# Mutating a minibinder against a Streptomyces DUF4232 protein

The target is a DUF4232 domain-containing protein from an unclassified Streptomyces.

Target sequence: MRSAIAACLAVTAWGVTGHRLSFRDGRADDADRVAVGRLCRSALPGSMQLSCGSYGFGDLRYVCPAPRRDDGTCVPTSAVTVRNSGDSSAYVSWIAGPRPGVREQGREQRVSPGREVTLRPGRGRLLFDVTLRGGGDKPSSLEVVRVR

Starting binder, the first template: MILRVRAKDQAEAVAKVREVEAGVKGRVLKVKLVQTKKGVYVYIFLEKDATLPERIKREFEEVQ

Folding the sequences together gives this model.
């Protein structure tokens, strides 16, 4: 008699395929792209940063022309201007780099209510994210007012 | 030192940060939340000489 049972645990880590972010559906005009009027709101404690790219702004890396027939391509975002649309201070920074594996985060900038800040990733770099940190006492909010 | 953990939503994410704040000896420098399809990823940045209790070491993944 023989019982040779080789139990191989062939569990692949679900969700490790994550490099097709903004085009996972194969549509370039997905509503997940950054646009004027998009909001990022946080009610998190003041020590916590919120990823605005994942919490309202959408994909910040590229700007695509509305009539694609004119030039037919999307270009890297050169600047995003956001306004503090809340009524308390917001602490804003960016995450950028030449490619997904090489990222840096800029110094936080304090933005008073109603004021704007323009975030520029720099030549040869993609804007991967914008972060929002509030004071913790009140919800904070950023609105995209310009994208280039 | 960077700890990472997945939470189902922001409320659970905040609770996990509170666990770290209560259990770790050392300063929490910053925390970042990222929404993904699998849930909320929580990144907790600690000073390099922070001390982690065993429960935190088992629950949280240390990343670069």
């Amino acid at each position: 008699m023989r019982s040779a049972i080789a139990a191989c645990l062939a569990v692949t880590a679900w969700g490790v395929t994550g490099h097709r972010l903004s085009f996972r559906d194969g549509r370039a005009d997905d509503a997940d792209r950054v646009a004027v009027g998009r909001l990022c709101r946080s009610a998190l404690p003041g020590s916590m940063q919120l990823s605005c790219g994942s919490y309202g702004f959408g994909d910040l890396r590229y700007v695509c022309p509305a009539p694609r027939r004119d030039d037919g391509t999307c270009v890297p975002t050169s600047a995003v201007t956001v306004r503090n649309s809340g009524d308390s201070s917001a602490y804003v920074s960016w995450i950028a780099g030449p490619r997904p594996g090489v990222r840096e985060q800029g110094r936080e900038q304090r933005v008073s209510p109603g004021r704007e800040v323009t975030l520029r990733p720099g030549r040869g770099r993609l804007l991967f994210d914008v972060t929002l940190r509030g004071g913790g006492d009140k919800p904070s909010s950023l609105e995209v007012v310009r994208v280039r | 030192m960077i700890l990472r953990v997945r939470a189902k939503d922001q409320a659970e994410a905040v609770a996990k940060v509170r666990e770290v704040e209560a259990g770790v000896k050392g300063r929490v420098l910053k925390v970042k939340l990222v929404q993904t399809k699998k849930g909320v990823y929580v990144y907790i940045f600690l000073e390099k000489d922070a001390t982690l209790p065993e429960r935190i070491k088992r629950e949280f993944e240390e990343v670069q």

All structures and outcomes here are computed predictions, untested by experiment.

## 1. V31->W and K37->E

Binder V31, on strand 2, rests against target M48 and shares a backbone hydrogen bond with target Q49. Binder K37, in a loop, has no lasting contact. Both are mutated, and the predicted outcome for binding is a decline.

The variant cannot be placed reliably on the target. Tryptophan may be too bulky here, though the charge reversal could also matter.

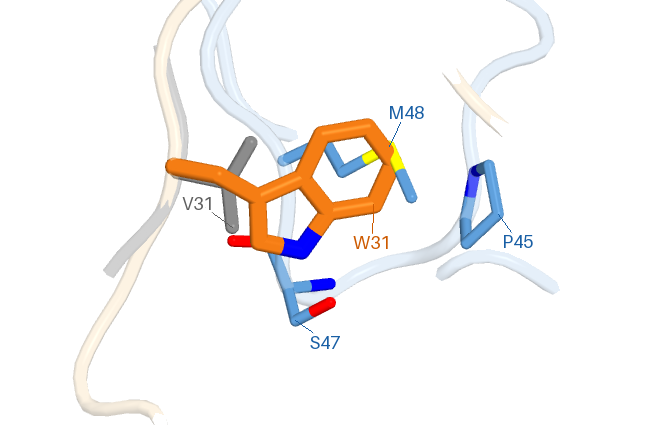
V31->W overlaid on the template's pose, with the old side chain gray, the new one orange, and target P45, S47 and M48 blue. Each close-up shows one of several predicted models, with close polar atoms joined by dashes; a bond that most other predictions lack is treated as absent in the text.

## 2. V31->I and K37->Q

The same valine beside target M48 and the same free lysine are evaluated with milder replacements. The variant is predicted to bind about as tightly as the template, which is kept.

The binder shifts, but its I31 reproduces the valine's contacts and its Q37 stays free. An extra methylene apparently adds little.

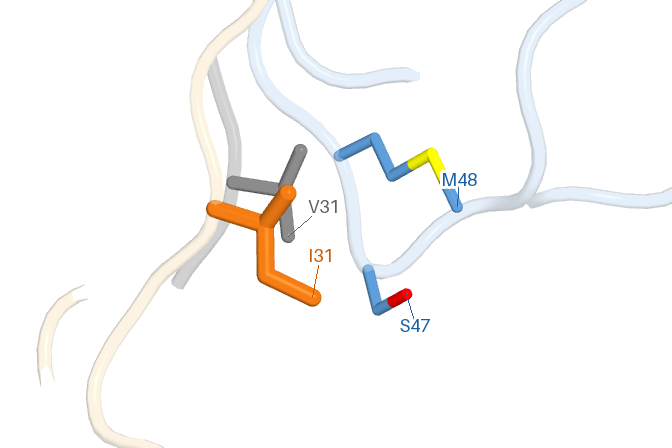
V31->I beside target S47 and M48.

## 3. K30->M and L33->K

On strand 2, binder K30 hydrogen-bonds to target Q105. Binder L33 lies against target L44 and M48 while pairing its backbone with target Q49 and S51. Modelling the mutations suggests poorer binding.

No dependable pose emerges. Burying a charge among hydrophobic residues is a plausible cost, as is losing the polar tip of binder K30.

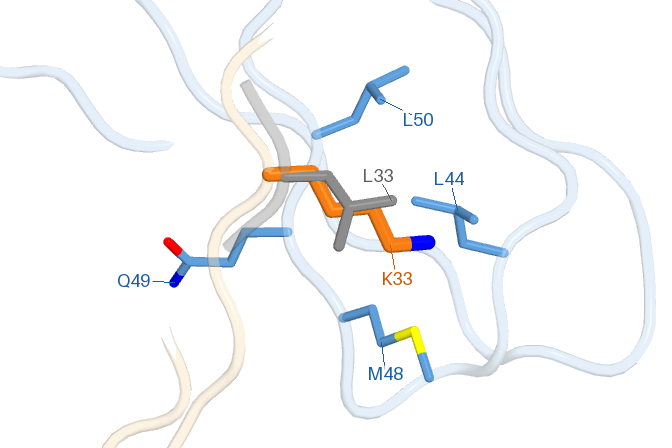
L33->K overlaid on the template's pose, near target L44, M48, Q49 and L50.

## 4. R4->E, V14->T and L33->A

Binder R4, on strand 1, has no steady partner. Binder V14, on helix 1, touches target P45 and M48, and binder L33 meets target L44 and M48. Together, the mutations greatly boost predicted binding, and this variant becomes the template.

In a shifted pose, binder A33 keeps the backbone pairing, T14 still touches target P45, and binder E4 grazes target V16. Binder Q10 gains a hydrogen bond to the backbone of target A43, and binder V42 reaches target M48. Binder Q10 and Q35 lose their hydrogen bonds to target Y55, and binder K32 leaves target Q49. The small alanine may let the binder settle more favorably, but no mutation can be credited alone.

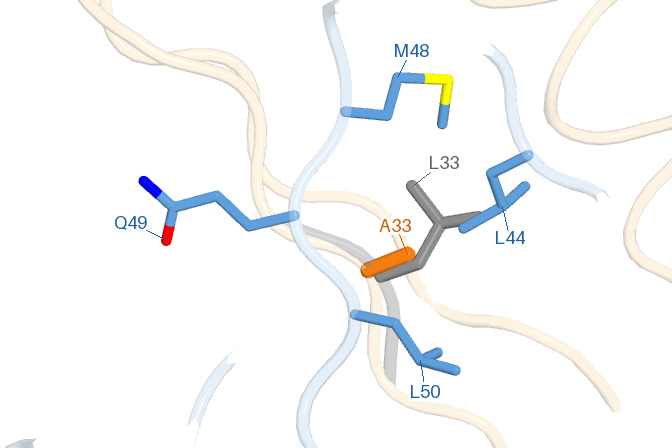
L33->A near target L44, M48, Q49 and L50, with the old binder overlaid on the new pose.

## 5. E21->F and Q35->E

Binder E21, on helix 1, brushes target S47. Binder Q35, on strand 2, has a backbone hydrogen bond to target S54 and leans on target Y55. Under these mutations, predicted affinity holds roughly steady, and the template stays.

The pose moves, yet binder F21 only skims the serine, so its ring probably finds little to bury. Binder E35 keeps the tyrosine contact without the hydrogen bond.

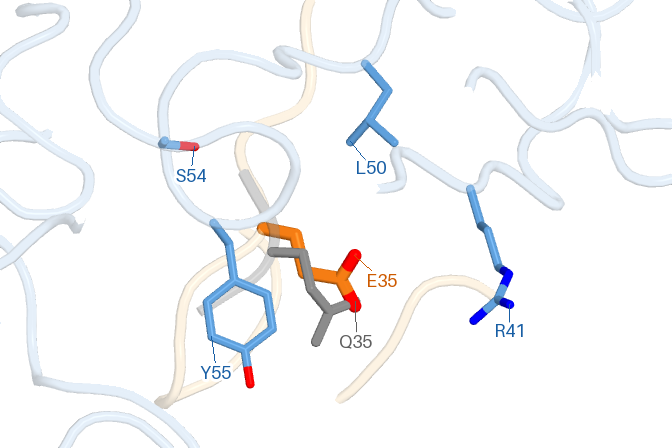
Q35->E among target R41, L50, S54 and Y55.

## 6. V31->F and V63->H

Changes are made to binder V31, which touches target M48, and binder V63, a loop residue with no regular contact. The computed outcome is a decline in binding.

Binder F31 retains the valine's contacts, and the shifted pose even lets binder E21 hydrogen-bond to target S47. These contacts do not explain the loss.

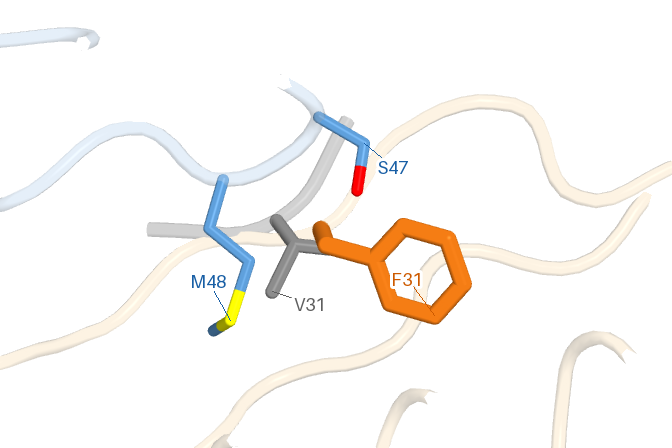
V31->F next to target S47 and M48.

## 7. A33->Y and Q64->I

Under evaluation are mutations at binder A33, backbone-paired with target Q49 and S51, and at the binder's unengaged terminal Q64. The result is predicted to be a far looser binder than the template.

Its position on the target is uncertain. A likely reason is that tyrosine cannot fit the pose adopted with alanine, though the terminal mutation is not tested separately.

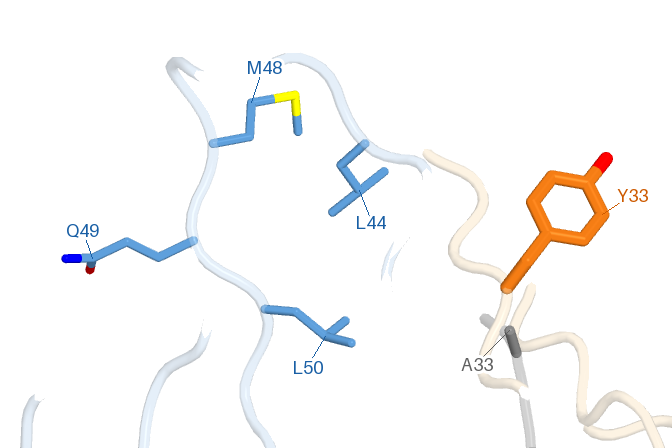
A33->Y with target L44, M48, Q49 and L50.

## 8. V31->F, K37->V and V63->Q

In this template, binder V31 meets target M48, binder K37 now lies along target Y55, and binder V63 is free. Modelling the three mutations suggests much poorer binding.

Binder F31 again keeps its contacts, but the pose shifts, binder V37 misses the tyrosine, and binder K32 loses its salt bridge to target D129. These losses may explain why the drop is steeper than in variant 6.

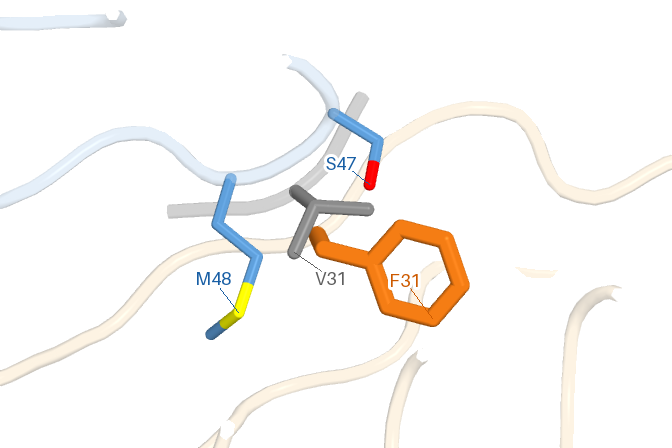
V31->F alongside target S47 and M48.

## 9. A13->M, K32->W and Q35->W

Binder A13, on helix 1, grazes target M48, binder K32 pairs with the charge of target D129, and binder Q35 contacts target S54 and Y55. In this binder, the mutations sharply reduce predicted binding.

No trustworthy arrangement is found. Three larger side chains may crowd the interface, and tryptophan cannot replace a salt bridge.

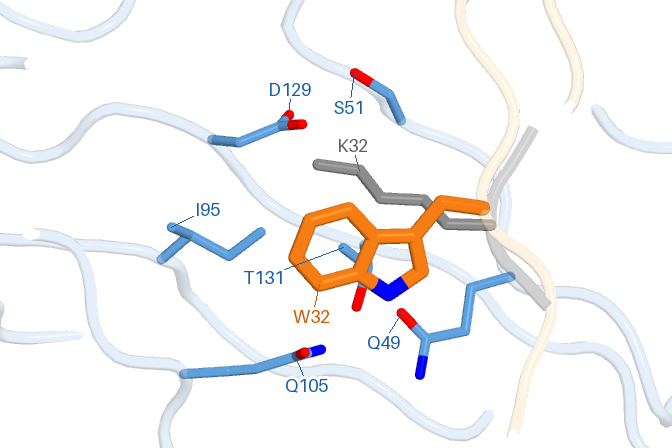
K32->W overlaid on the template's pose, near target Q49, S51, I95 and D129.

## 10. Q35->E and F45->Y

Binder Q35 contacts target S54 and Y55, while binder F45, on strand 3, has no stable partner. Under these mutations, predicted affinity goes up, and both enter the template.

The pose adjusts. Binder E35 stays against target Y55 without the bond to target S54, and binder Y45 lightly touches target T17 and H19. Since Q35->E brings no gain in variant 5, the new hydroxyl may be helping, but that variant also carries E21->F, so the comparison is imperfect.

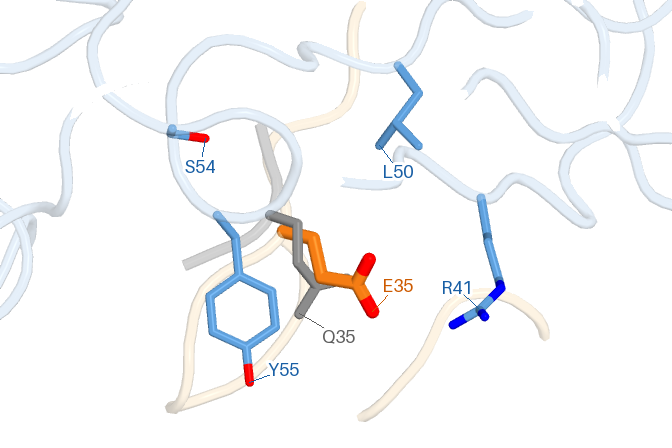
Q35->E near target R41, L50, S54 and Y55.

## 11. V42->F and Y45->H

On strand 3, binder V42 sits against target M48, and binder Y45 skims target T17 and H19. Both are changed, and the predicted outcome is a steep decline in binding.

The variant has no well-defined pose. Phenylalanine may overfill the space beside the methionine, although the histidine could contribute.

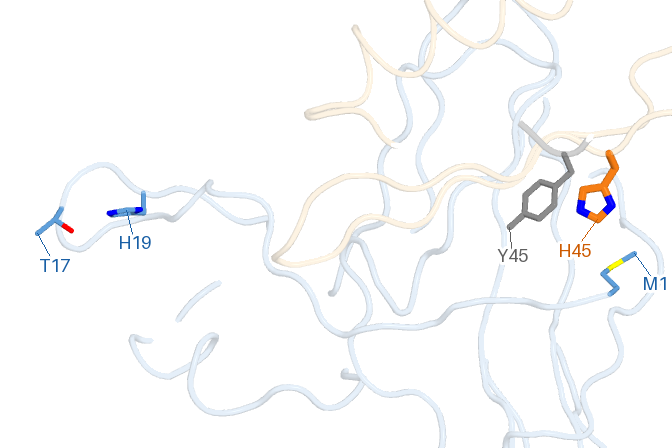
Y45->H with target M1, T17 and H19.

## 12. Q10->L and Q64->N

Binder Q10, on helix 1, hydrogen-bonds to the backbone of target R41 and A43 and touches target L44. Binder Q64 is unengaged. The variant evaluated here is expected to bind far more loosely than the template.

It cannot be docked with confidence. Leucine's side chain forms no hydrogen bonds, which probably leaves those target backbone groups without a partner.

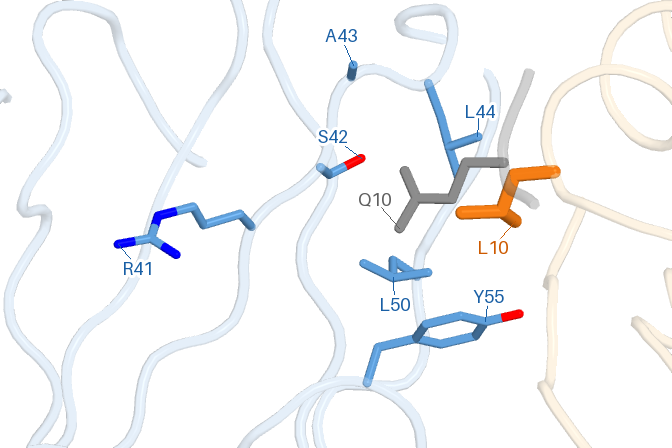
Q10->L beside target R41, S42, A43 and L44.

## 13. Q10->I and Y45->S

These mutations replace the binder glutamine that holds the backbone of target R41 and A43, and the binder tyrosine near target T17 and H19. The calculation suggests far poorer binding.

Again the placement is unreliable. Isoleucine also lacks an amide, strengthening the inference that hydrogen bonding matters at binder position 10, though losing the tyrosine may hurt too.

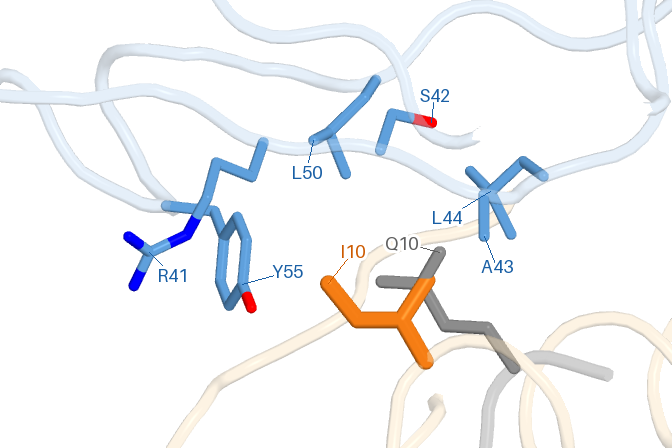
Q10->I near target R41, S42, A43 and L44.

## 14. K30->L and K32->H

Binder K30 now lies against target Q49, while binder K32 touches target S51 and forms a salt bridge with target D129. In this binder, the mutations boost predicted binding, and the variant becomes the template.

After a shift, binder L30 keeps the contact with target Q49. Binder H32 hydrogen-bonds to that glutamine and nestles against both it and target S51. A closer fit along the target strand may outweigh the lost salt bridge, since exposed charge pairs often contribute little.

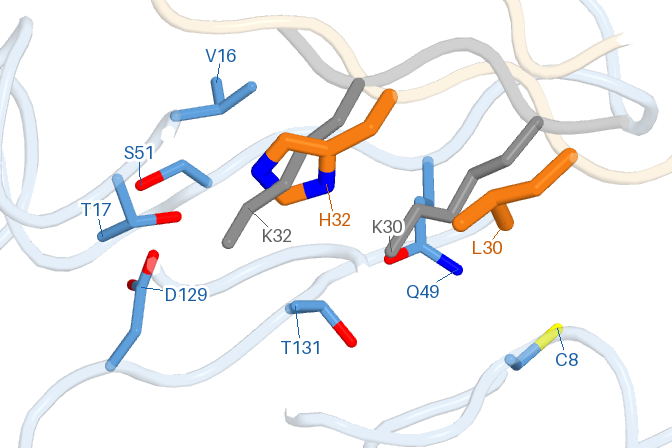
K32->H and K30->L with target Q49, S51, D129 and T131.

## 15. L30->S, K37->S and T51->I

Binder L30 covers target Q49, binder K37 rests on target Y55, and binder T51 is a loop residue without a steady contact. Under these mutations, predicted affinity goes down.

None of the new residues holds a contact. As the pose changes, binder H32 loses its hydrogen bond to target Q49 and its contact with target S51. Binder V34 meets target S51 and binder Y45 meets target A13, apparently without compensating. The serines are probably too short.

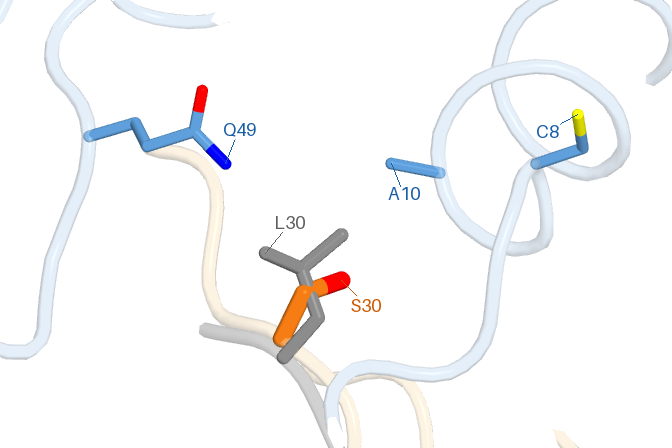
L30->S near target C8, A10 and Q49.

## 16. L30->N and K37->I

Changes are made to the binder leucine on target Q49 and the binder lysine on target Y55. The modelled outcome for binding is a decline.

Binder I37 preserves the tyrosine contact in a shifted pose, but binder N30 hardly reaches target Q49, and binder H32 slips off target S51. Together with variant 15, this suggests that short polar residues suit binder position 30 poorly.

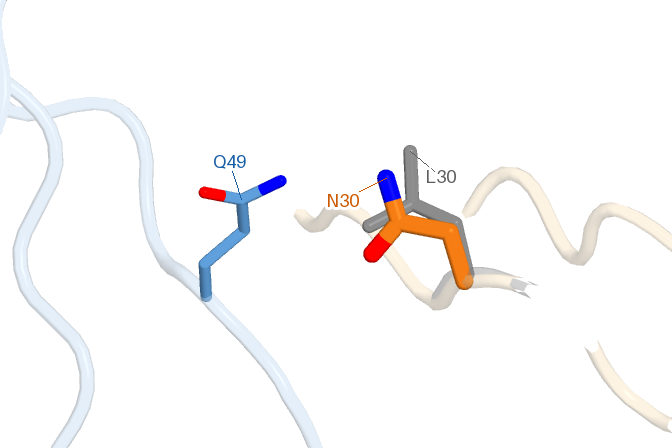
L30->N beside target Q49, with the old binder overlaid on the new pose.

## 17. T14->V and V42->Y

Binder T14 touches target P45, and binder V42 touches target M48. With both replaced, the result is predicted to be a much looser binder than the template.

No convincing pose is obtained. Valine at position 14 is accommodated in the starting binder, so suspicion falls mainly on the tyrosine, echoing the aromatic replacement in variant 11.

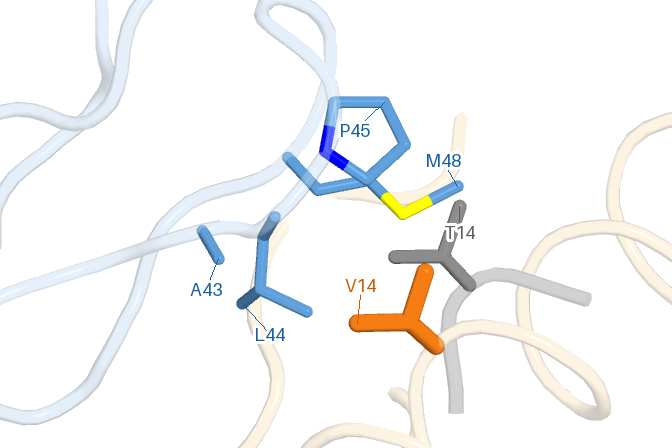
T14->V among target A43, L44, P45 and M48.

## 18. E4->P, Q10->D and Y43->R

Binder E4 now forms a salt bridge with target R20, which binder Y43, on strand 3, also brushes. Binder Q10 bonds to the backbone of target R41 and A43. Modelling the mutations suggests far poorer binding.

Binder P4 and R43 hold no contacts, and binder D10 touches target L44 without the hydrogen bonds. In the altered pose, binder E35 gains target L50, but binder H32 loses its bond to target Q49 and contact with target S51, and binder V42 leaves target M48. Proline may distort the strand, aspartate cannot donate like glutamine, and arginine may repel target R20.

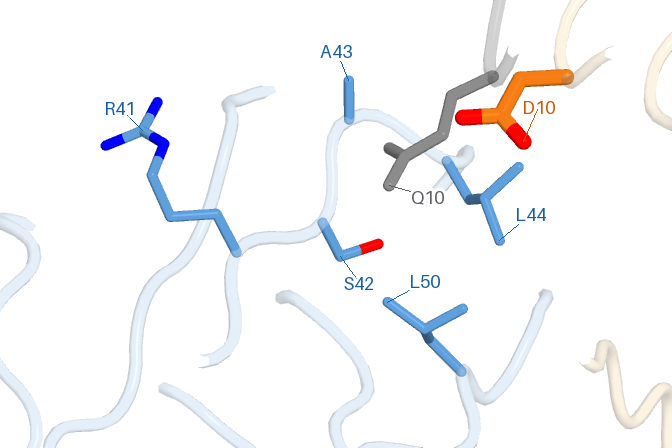
Q10->D with target R41, S42, A43 and L44.

## The best design

The best design is variant 14, which accumulates R4->E, V14->T, K30->L, K32->H, L33->A, Q35->E and F45->Y. It is predicted to bind far better than the starting binder, with a confidently modelled interface.

Final sequence: MILEVRAKDQAEATAKVREVEAGVKGRVLLVHAVETKKGVYVYIYLEKDATLPERIKREFEEVQ

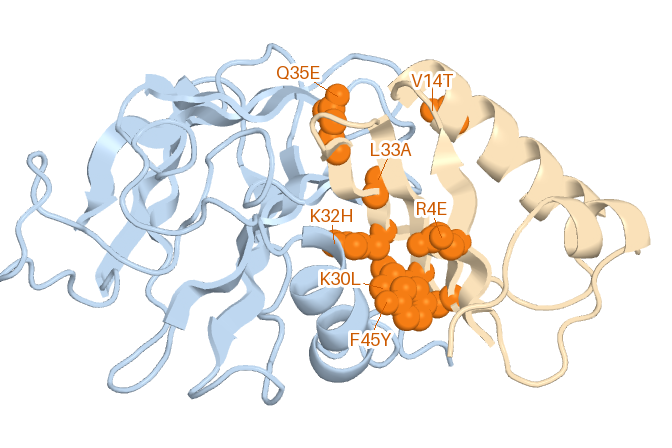
The final complex, with the target pale blue, the binder pale orange, and side chains that differ from the start as orange spheres.

## What this target wants from a binder

The predictions favor a binder strand whose positions 31 and 33 pair backbone to backbone with target Q49 and S51. Along that binder strand, they favor leucine at 30, valine or isoleucine at 31, a hydrogen-bonding histidine at 32 and a small alanine at 33.

Around it, binder V17, V31 and V42 form a compact hydrophobic seat for target M48, and binder T14 meets target P45. Binder Q10 offers an amide to the backbone of target R41 and A43, binder E4 answers the charge of target R20, and the long side chains of binder E35 and K37 rest on target Y55.

The predictions disfavor aromatics at binder positions 31 and 42, lysine or tyrosine at 33, short polar residues at 30, and loss of the glutamine at 10. Because every variant combines mutations, each of these preferences remains an inference.